# Reading the interface of a minibinder and a bacterial nucleotidyltransferase

The starting design is a 67-residue, three-helix minibinder set against a bacterial nucleotidyltransferase family protein, possibly a single domain of it.

Target sequence: MRYLFIGKSGAILLGFPDTTQDADLFVEKDAANARALVHALRSLGFRLTGTEAEEIERGKDFVQLRNGPFDLDLVFAPDGIERFEDAWRRRVMVEGFPVCHLDDIIASKEAARRAKDLESLPRLRAFRDYWRSHRREP

Starting design: DNDDDDDEDELEAAKILYGVRRIKMARGIKLSKRFRKTMRKFIKIAEKTGNPEFEYIKKKFEEYLKR

Modelled complex:
Amino acid sequence: MRYLFIGKSGAILLGFPDTTQDADLFVEKDAANARALVHALRSLGFRLTGTEAEEIERGKDFVQLRNGPFDLDLVFAPDGIERFEDAWRRRVMVEGFPVCHLDDIIASKEAARRAKDLESLPRLRAFRDYWRSHRREP
Amino acid sequence: DNDDDDDEDELEAAKILYGVRRIKMARGIKLSKRFRKTMRKFIKIAEKTGNPEFEYIKKKFEEYLKR
């Protein structure tokens, strides 16, 4: 199963000093991968409706889940990232779980251009400068 | 076999839960009762399966729940 923590939740995992209500996953759009994710979500205690399971299995661009132990957003086609495989190769492993590279997180927010993304971008860019100075790139 | 597939999905579920735990705890957000119950579930799964990939996550969940 292939997925990446992305968005503000991904940045927080990389050390960004902020908070969020939601976890965000960038999910590879693949039928077998999506079925594995549905099984994992049910194991986590999400009570998926038939519609939600179908949307996940077909890789709908954005699926919001609020019926489990935490709020979760699934993103199959984030703006600013052309191919999942490219983001996967750049991923940062944090204690055994995969996170989008900070460059990809910033690129997706730049491309989305929502008001809340524009508000967070200067802080994320400053954090990226700090992060590069204090971590070795793979 | 389905047993092998179930272990893989359970491990990925535990990894997702662990990642979300870290997101919430980064700024002192308390984990809900439902979240803590889910962590206890995965501790029991790790004990039952004996899967060494679970041991790190299990240890981290146990450390939190001792509080």

Binder helix 1 lays A13, I16, L17, V20 and I23 along a largely hydrophobic target surface that includes Y3, F5, L13, A40, L44 and F70. Helix 2 sits beside it, over target S43, L44 and the loop around P69. Binder Y18 and R22, joined by Y56 from helix 3, meet target E95. All structures and binding changes here are computational predictions, not experimental observations.

Each variant is made from the running best, initially the starting design, and compared with it.

## 1. I16→V + L17→R

In the middle of helix 1, I16 rests against target Y3 and L44, and L17 against target L44 and F70. The variant is predicted to bind far worse. No reliable pose emerges, but burying a charge while shortening its hydrophobic neighbor is a plausible cause.

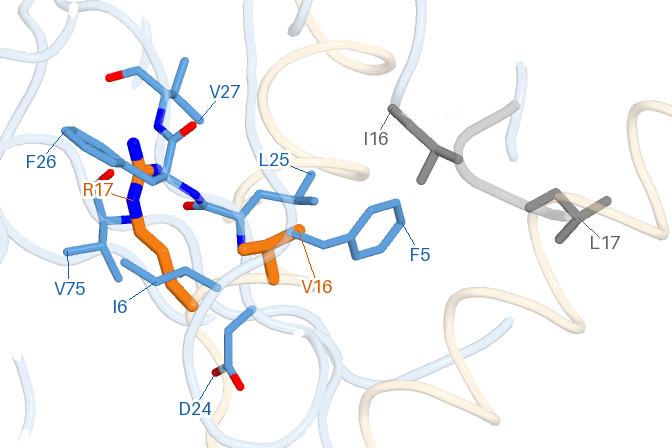
I16→V + L17→R overlaid on the earlier pose near target F5, D24 and L25, with old side chains gray, new ones orange and target residues blue. Throughout, dashed lines are the polar contacts of just the one model drawn; the text follows the consensus of the predictions, so the two can differ.

## 2. L17→F + K41→R

L17 touches target L44 and F70, while K41 on helix 2 hydrogen-bonds to the target S43 backbone. These replacements are computed to be strongly unfavorable, leaving the binder's placement uncertain. Both preserve chemical character, so their added bulk may be the difficulty.

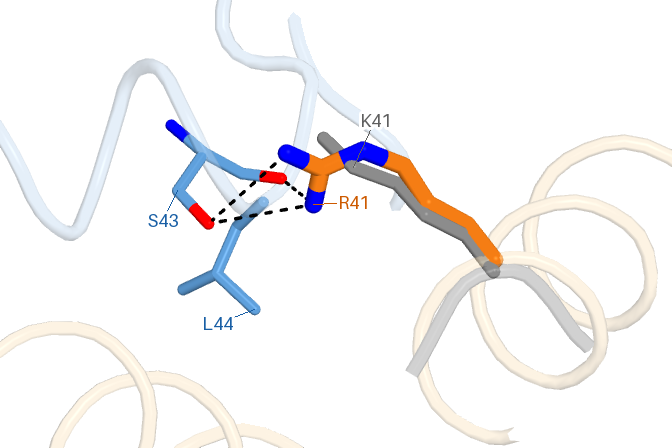
K41→R beside target S43 and L44.

## 3. E10→H + K15→L + G19→W

On helix 1, E10 hydrogen-bonds to target S43, K15 grazes target Y3, G96 and F97, and G19 lies near target F5, L13 and F97. The combination is expected to hurt greatly. There is no dependable pose to inspect, though tryptophan may not fit where glycine allowed a close approach.

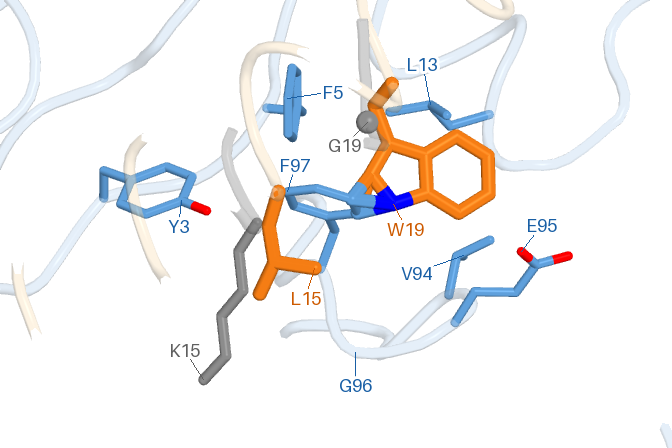
K15→L and G19→W among target Y3, F5, L13 and F97.

## 4. G19→D + R27→M

G19 faces target F5, L13 and F97, and R27, at the end of helix 1, leans on target D18 and T19. Predicted binding is much worse, with no settled pose. Aspartate may be costly because it brings both volume and charge toward a nonpolar patch.

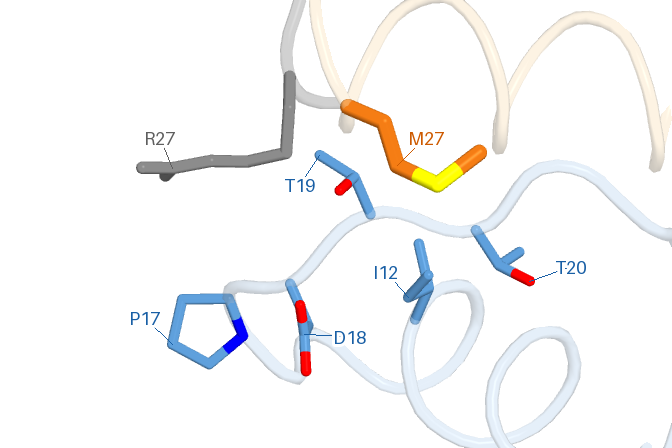
R27→M overlaid on the earlier pose near target I12, D18 and T19.

## 5. L17→I + Y56→W

L17 sits against target L44 and F70, and Y56 hydrogen-bonds to target E95. This pair is computed to be highly unfavorable. The complex cannot be placed reliably; altered branching at 17 or a larger ring without the hydroxyl at 56 could be responsible.

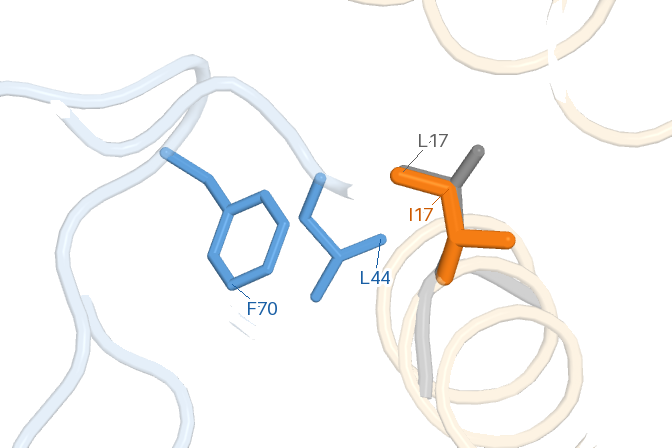
L17→I beside target L44 and F70.

## 6. E12→D + L17→M

E12 on helix 1 contacts target M1, while L17 spans target L44 and F70. The variant is predicted to bind far worse. D12 gains target Y3 and a hydrogen bond to the target M1 backbone, but M17 loses target F70. The new contacts may not repay a disturbed fit along helix 1.

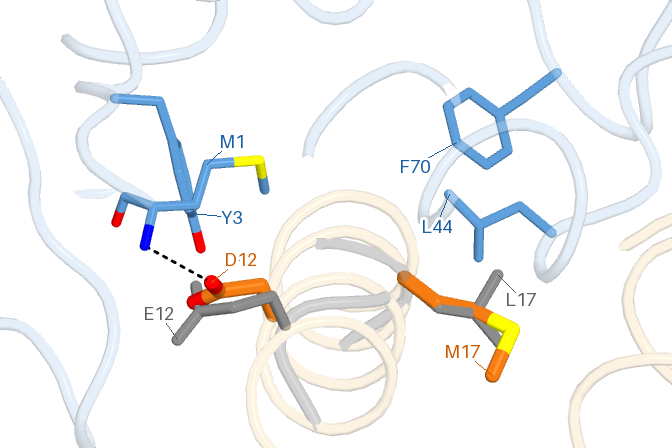
E12→D + L17→M with target M1, Y3, L44 and F70.

## 7. Y18→W + T38→Y

Y18 lies against target E95 and F97, hydrogen-bonding to the former, and T38 on helix 2 touches target L44. Enlarging both is expected to hurt badly. W18 keeps its neighbors and Y38 adds target S43, but binder L17 loses target F70 and binder R34 loses its bonds to target G45 and N67. The rings may prop the helices out of position.

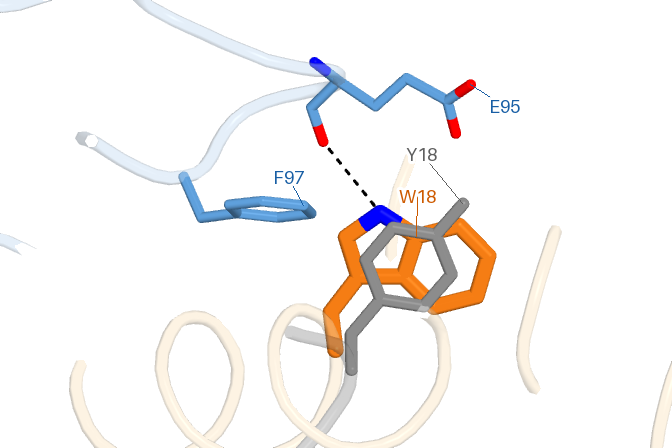
Y18→W against target E95 and F97.

## 8. I16→W + R22→K + Y56→K

I16 contacts target Y3 and L44. R22 lies on target F97 and forms a salt bridge with target E95, which Y56 also hydrogen-bonds. The computed effect is very unfavorable, and no trustworthy pose results. Crowding at 16 and disruption around target E95 are both possible.

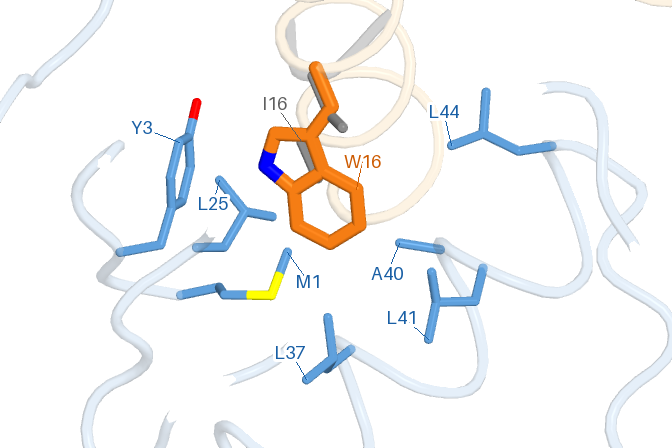
I16→W among target Y3, L25, A40 and L44.

## 9. A26→P + S32→G

A26, late in helix 1, brushes target I12, and S32 in the following loop brushes target P69. The variant is predicted to bind worse. P26 reaches target T19, G32 makes no lasting contact, and binder R34 loses its bonds to the backbone of target G45, N67 and G68. Proline and glycine may reshape the turn that positions helix 2.

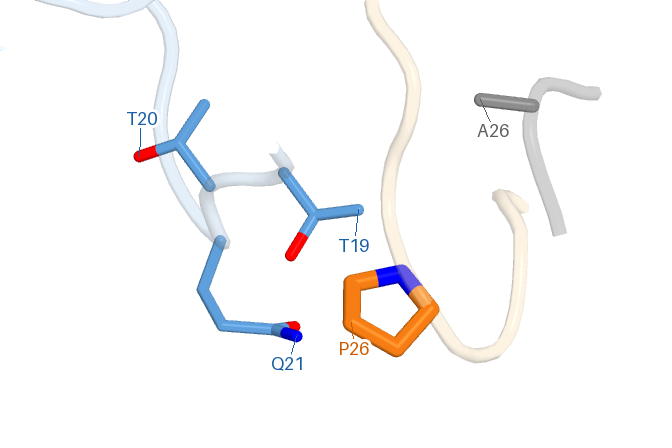
A26→P near target T19, T20 and Q21, with the old binder overlaid on the new pose.

## 10. E12→Q + R27→Q

E12 touches target M1, and R27 touches target D18 and T19. The pair is computed to be favorable and becomes the running best. Q12 adds a hydrogen bond to target Y3, while Q27 settles against target I12 and T19 and bonds to the target T20 backbone. Neutral amides seem to suit these edges, though their separate contributions are unknown.

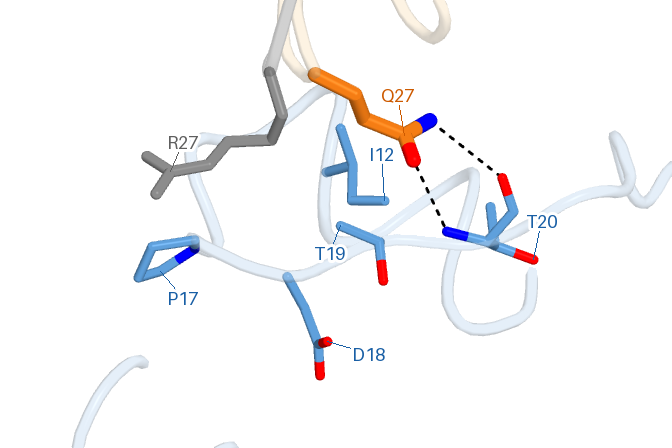
R27→Q with target I12, D18, T19 and T20.

## 11. R22→M + F42→L

R22 pairs with target E95 and lies on target F97; F42 on helix 2 covers target S43 and L44. These replacements are expected to hurt. M22 contacts target L13, E95 and F97 but cannot form the salt bridge, and L42 hardly reaches target L44. Either loss could account for the result.

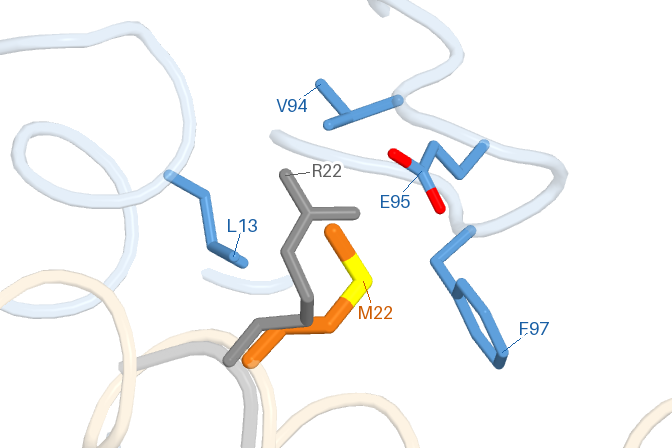
R22→M among target L13, V94, E95 and F97.

## 12. D9→I + I23→M

Early in helix 1, D9 touches target A36 and hydrogen-bonds to target H39, while farther along I23 contacts target F5, S9 and L13. The variant is predicted to bind better, and both replacements are carried forward. I9 rests on target H39 and A40. M23 reaches target S9, I12, L13 and D22, and binder V20 picks up target F5. Broader nonpolar contact probably outweighs the lost hydrogen bond.

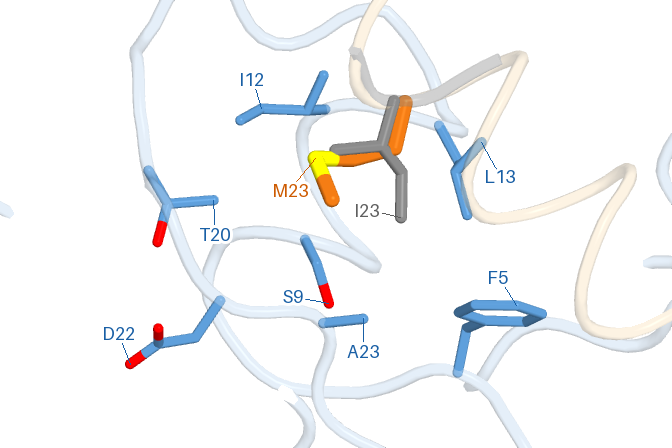
I23→M among target F5, S9, I12, L13 and D22.

## 13. A13→V + M23→Q

A13 sits against target A40 and L44, and M23 against target S9, I12, L13 and D22. The change is computed to be strongly unfavorable. V13 adds target S43 and Q23 hydrogen-bonds to target S9 and D22, yet binder L17, R34 and F42 all lose contacts. Valine may wedge the helix outward, and the amide may be costly to bury.

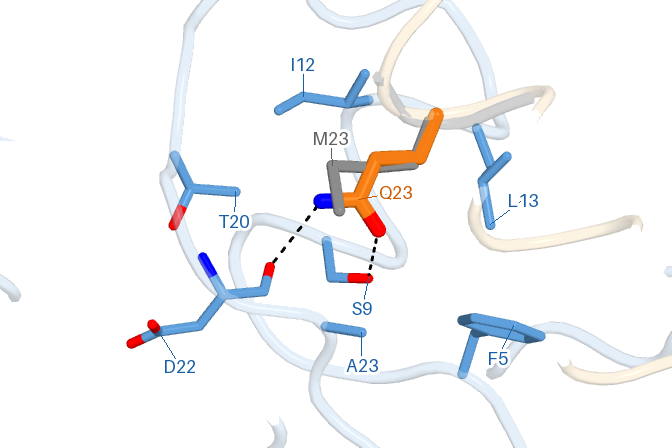
M23→Q with target S9, I12, L13 and D22.

## 14. A13→P + Q27→R

A13 contacts target A40 and L44; Q27 touches target I12 and T19 and bonds to target T20. Much worse binding is predicted. P13 adds target S43 and R27 bonds to the target D18 backbone instead, but binder E10 loses its bond to target S43 and binder I9 leaves target A40. Proline may distort helix 1, although the restored arginine could also contribute.

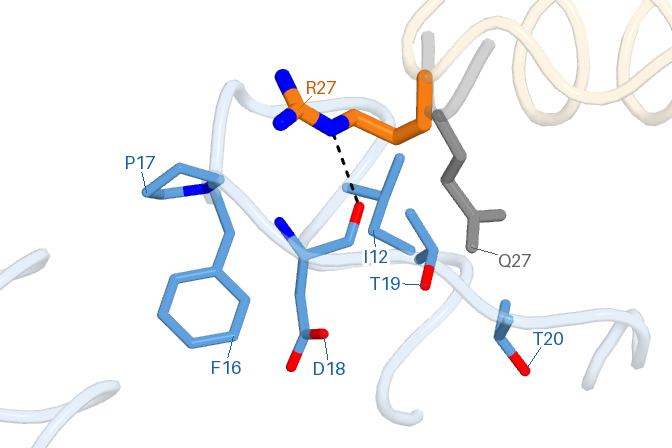
Q27→R beside target I12, D18, T19 and T20.

## 15. E10→P + K15→H + R34→Y

In the running best, E10 hydrogen-bonds to target S43, K15 to the target G96 backbone, and R34 to the backbone of target G45, N67 and G68. Replacing all three is expected to hurt. P10 and H15 only skim the target, and of those bonds Y34 keeps just the one to target G45. Lost hydrogen bonding is a likely cause, perhaps with helix strain from proline.

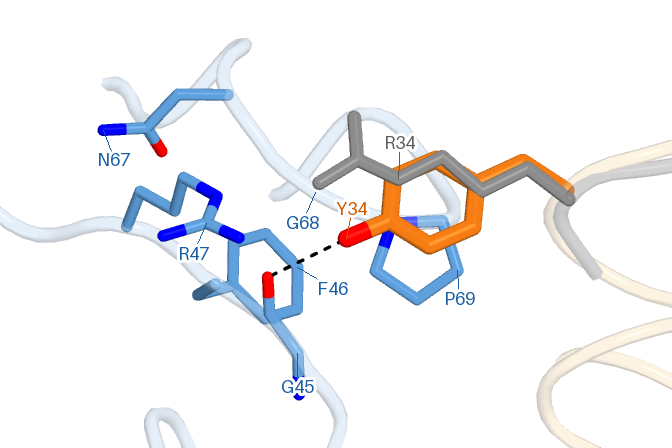
R34→Y near target G45, R47, N67, G68 and P69.

## 16. K15→L + R34→Y + F35→V

K15 bonds to target G96, R34 to target G45, N67 and G68, and F35 on helix 2 meets target F70. This variant is predicted to bind far worse. L15 and Y34 still touch the target but make no hydrogen bonds, and V35 falls short of target F70. Removing the charge near target R47 apparently cannot offset these losses.

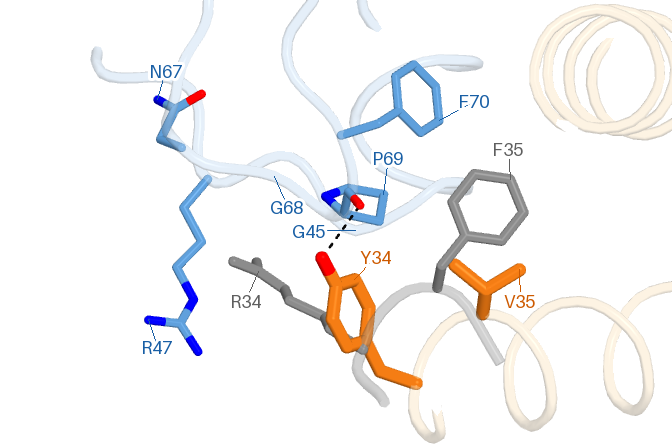
R34→Y and F35→V with target G45, R47, P69 and F70.

## 17. D1→N + Y18→F + K24→Y

D1 at the binder's tip has no stable target contact, Y18 hydrogen-bonds to target E95 beside target F97, and K24 on helix 1 grazes target Q21 and F70. The set is expected to help and becomes the running best. F18 keeps its packing without the hydroxyl, and binder R21 gains a salt bridge with target E95. Y24 lies against target Q21 and F70 and bonds to the Q21 backbone. These new interactions are plausible sources of the gain, though no replacement is isolated.

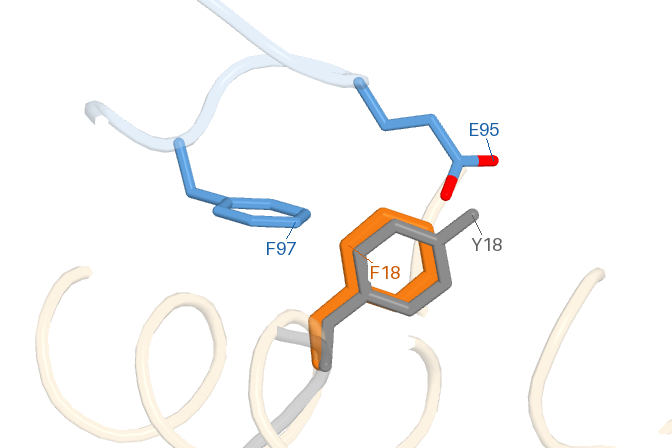
Y18→F against target E95 and F97.

## 18. D6→E + L17→A + K66→A

D6 on helix 1 and K66 on helix 3 make no persistent target contact, whereas L17 touches target L44 and F70. Predicted binding is about the same, so the running best stays. A17 largely gives up that packing, but E6 hydrogen-bonds to target H39 and binder I16 reaches target F70. Such compensation may make a small residue at 17 easier to accommodate than a differently shaped large one.

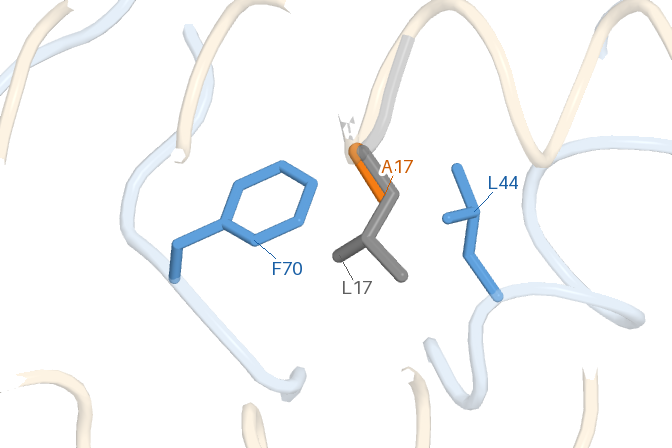
L17→A beside target L44 and F70.

## 19. I9→M + Y24→L + T38→L

I9 contacts target H39 and A40, Y24 target Q21 and F70, and T38 target L44 and P69. The combination is computed to be very unfavorable. M9 trades target A40 for A36, L38 keeps the same neighbors, and L24 has no stable contact. Losing the tyrosine's interactions is a likely contributor, although the other replacements may matter too.

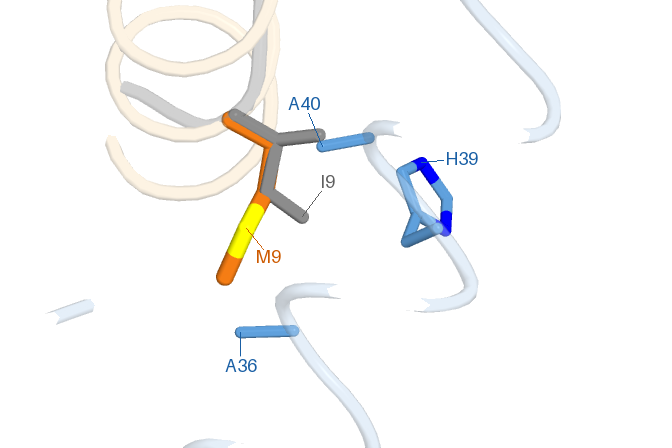
I9→M with target A36, H39 and A40.

## The resulting design

The overall best is variant 17, which carries D1→N + D9→I + E12→Q + Y18→F + I23→M + K24→Y + R27→Q. It is predicted to bind far better than the start, and its interface is modelled with confidence.

Final sequence: NNDDDDDEIELQAAKILFGVRRMYMAQGIKLSKRFRKTMRKFIKIAEKTGNPEFEYIKKKFEEYLKR

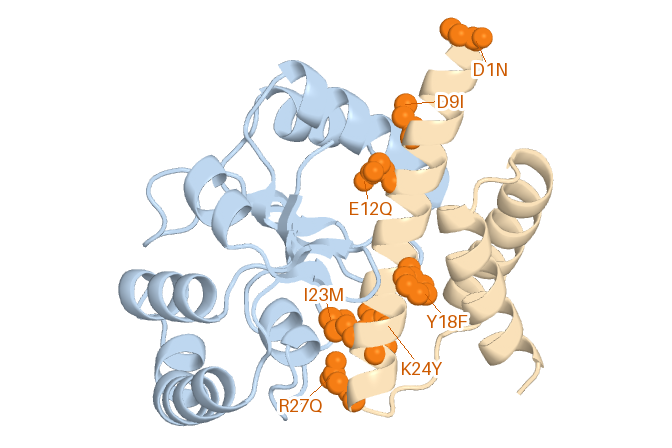
The final complex, with the target pale blue, the binder pale orange and side chains that differ from the start as orange spheres.

## What this target wants from a binder

The predictions favor a closely fitted nonpolar face on helix 1: I9 and a small A13 near target A40, I16 and V20 over the hydrophobic center, glycine at 19, and a flexible M23 near target L13. Position 17 accepts leucine, and alanine in one combination. Aromatic rings suit 18 against target F97, 24 and 35 against target F70, and 42 against target L44.

Around this face, the predictions favor glutamine at 12 and 27, tyrosine at 24 bonding to the target Q21 backbone, and arginine at 34 bonding to the backbone of target G45 and G68. Binder R21, R22 and Y56 engage target E95, while binder E10 and K41 hold target S43.

They disfavor proline in helix 1, added bulk at 13, 16, 19 or 38, charge at 17 or 19, other large side chains at 17, and loss of the arginines at 22 and 34. Because every variant combines replacements, these preferences are inferences from groups of changes.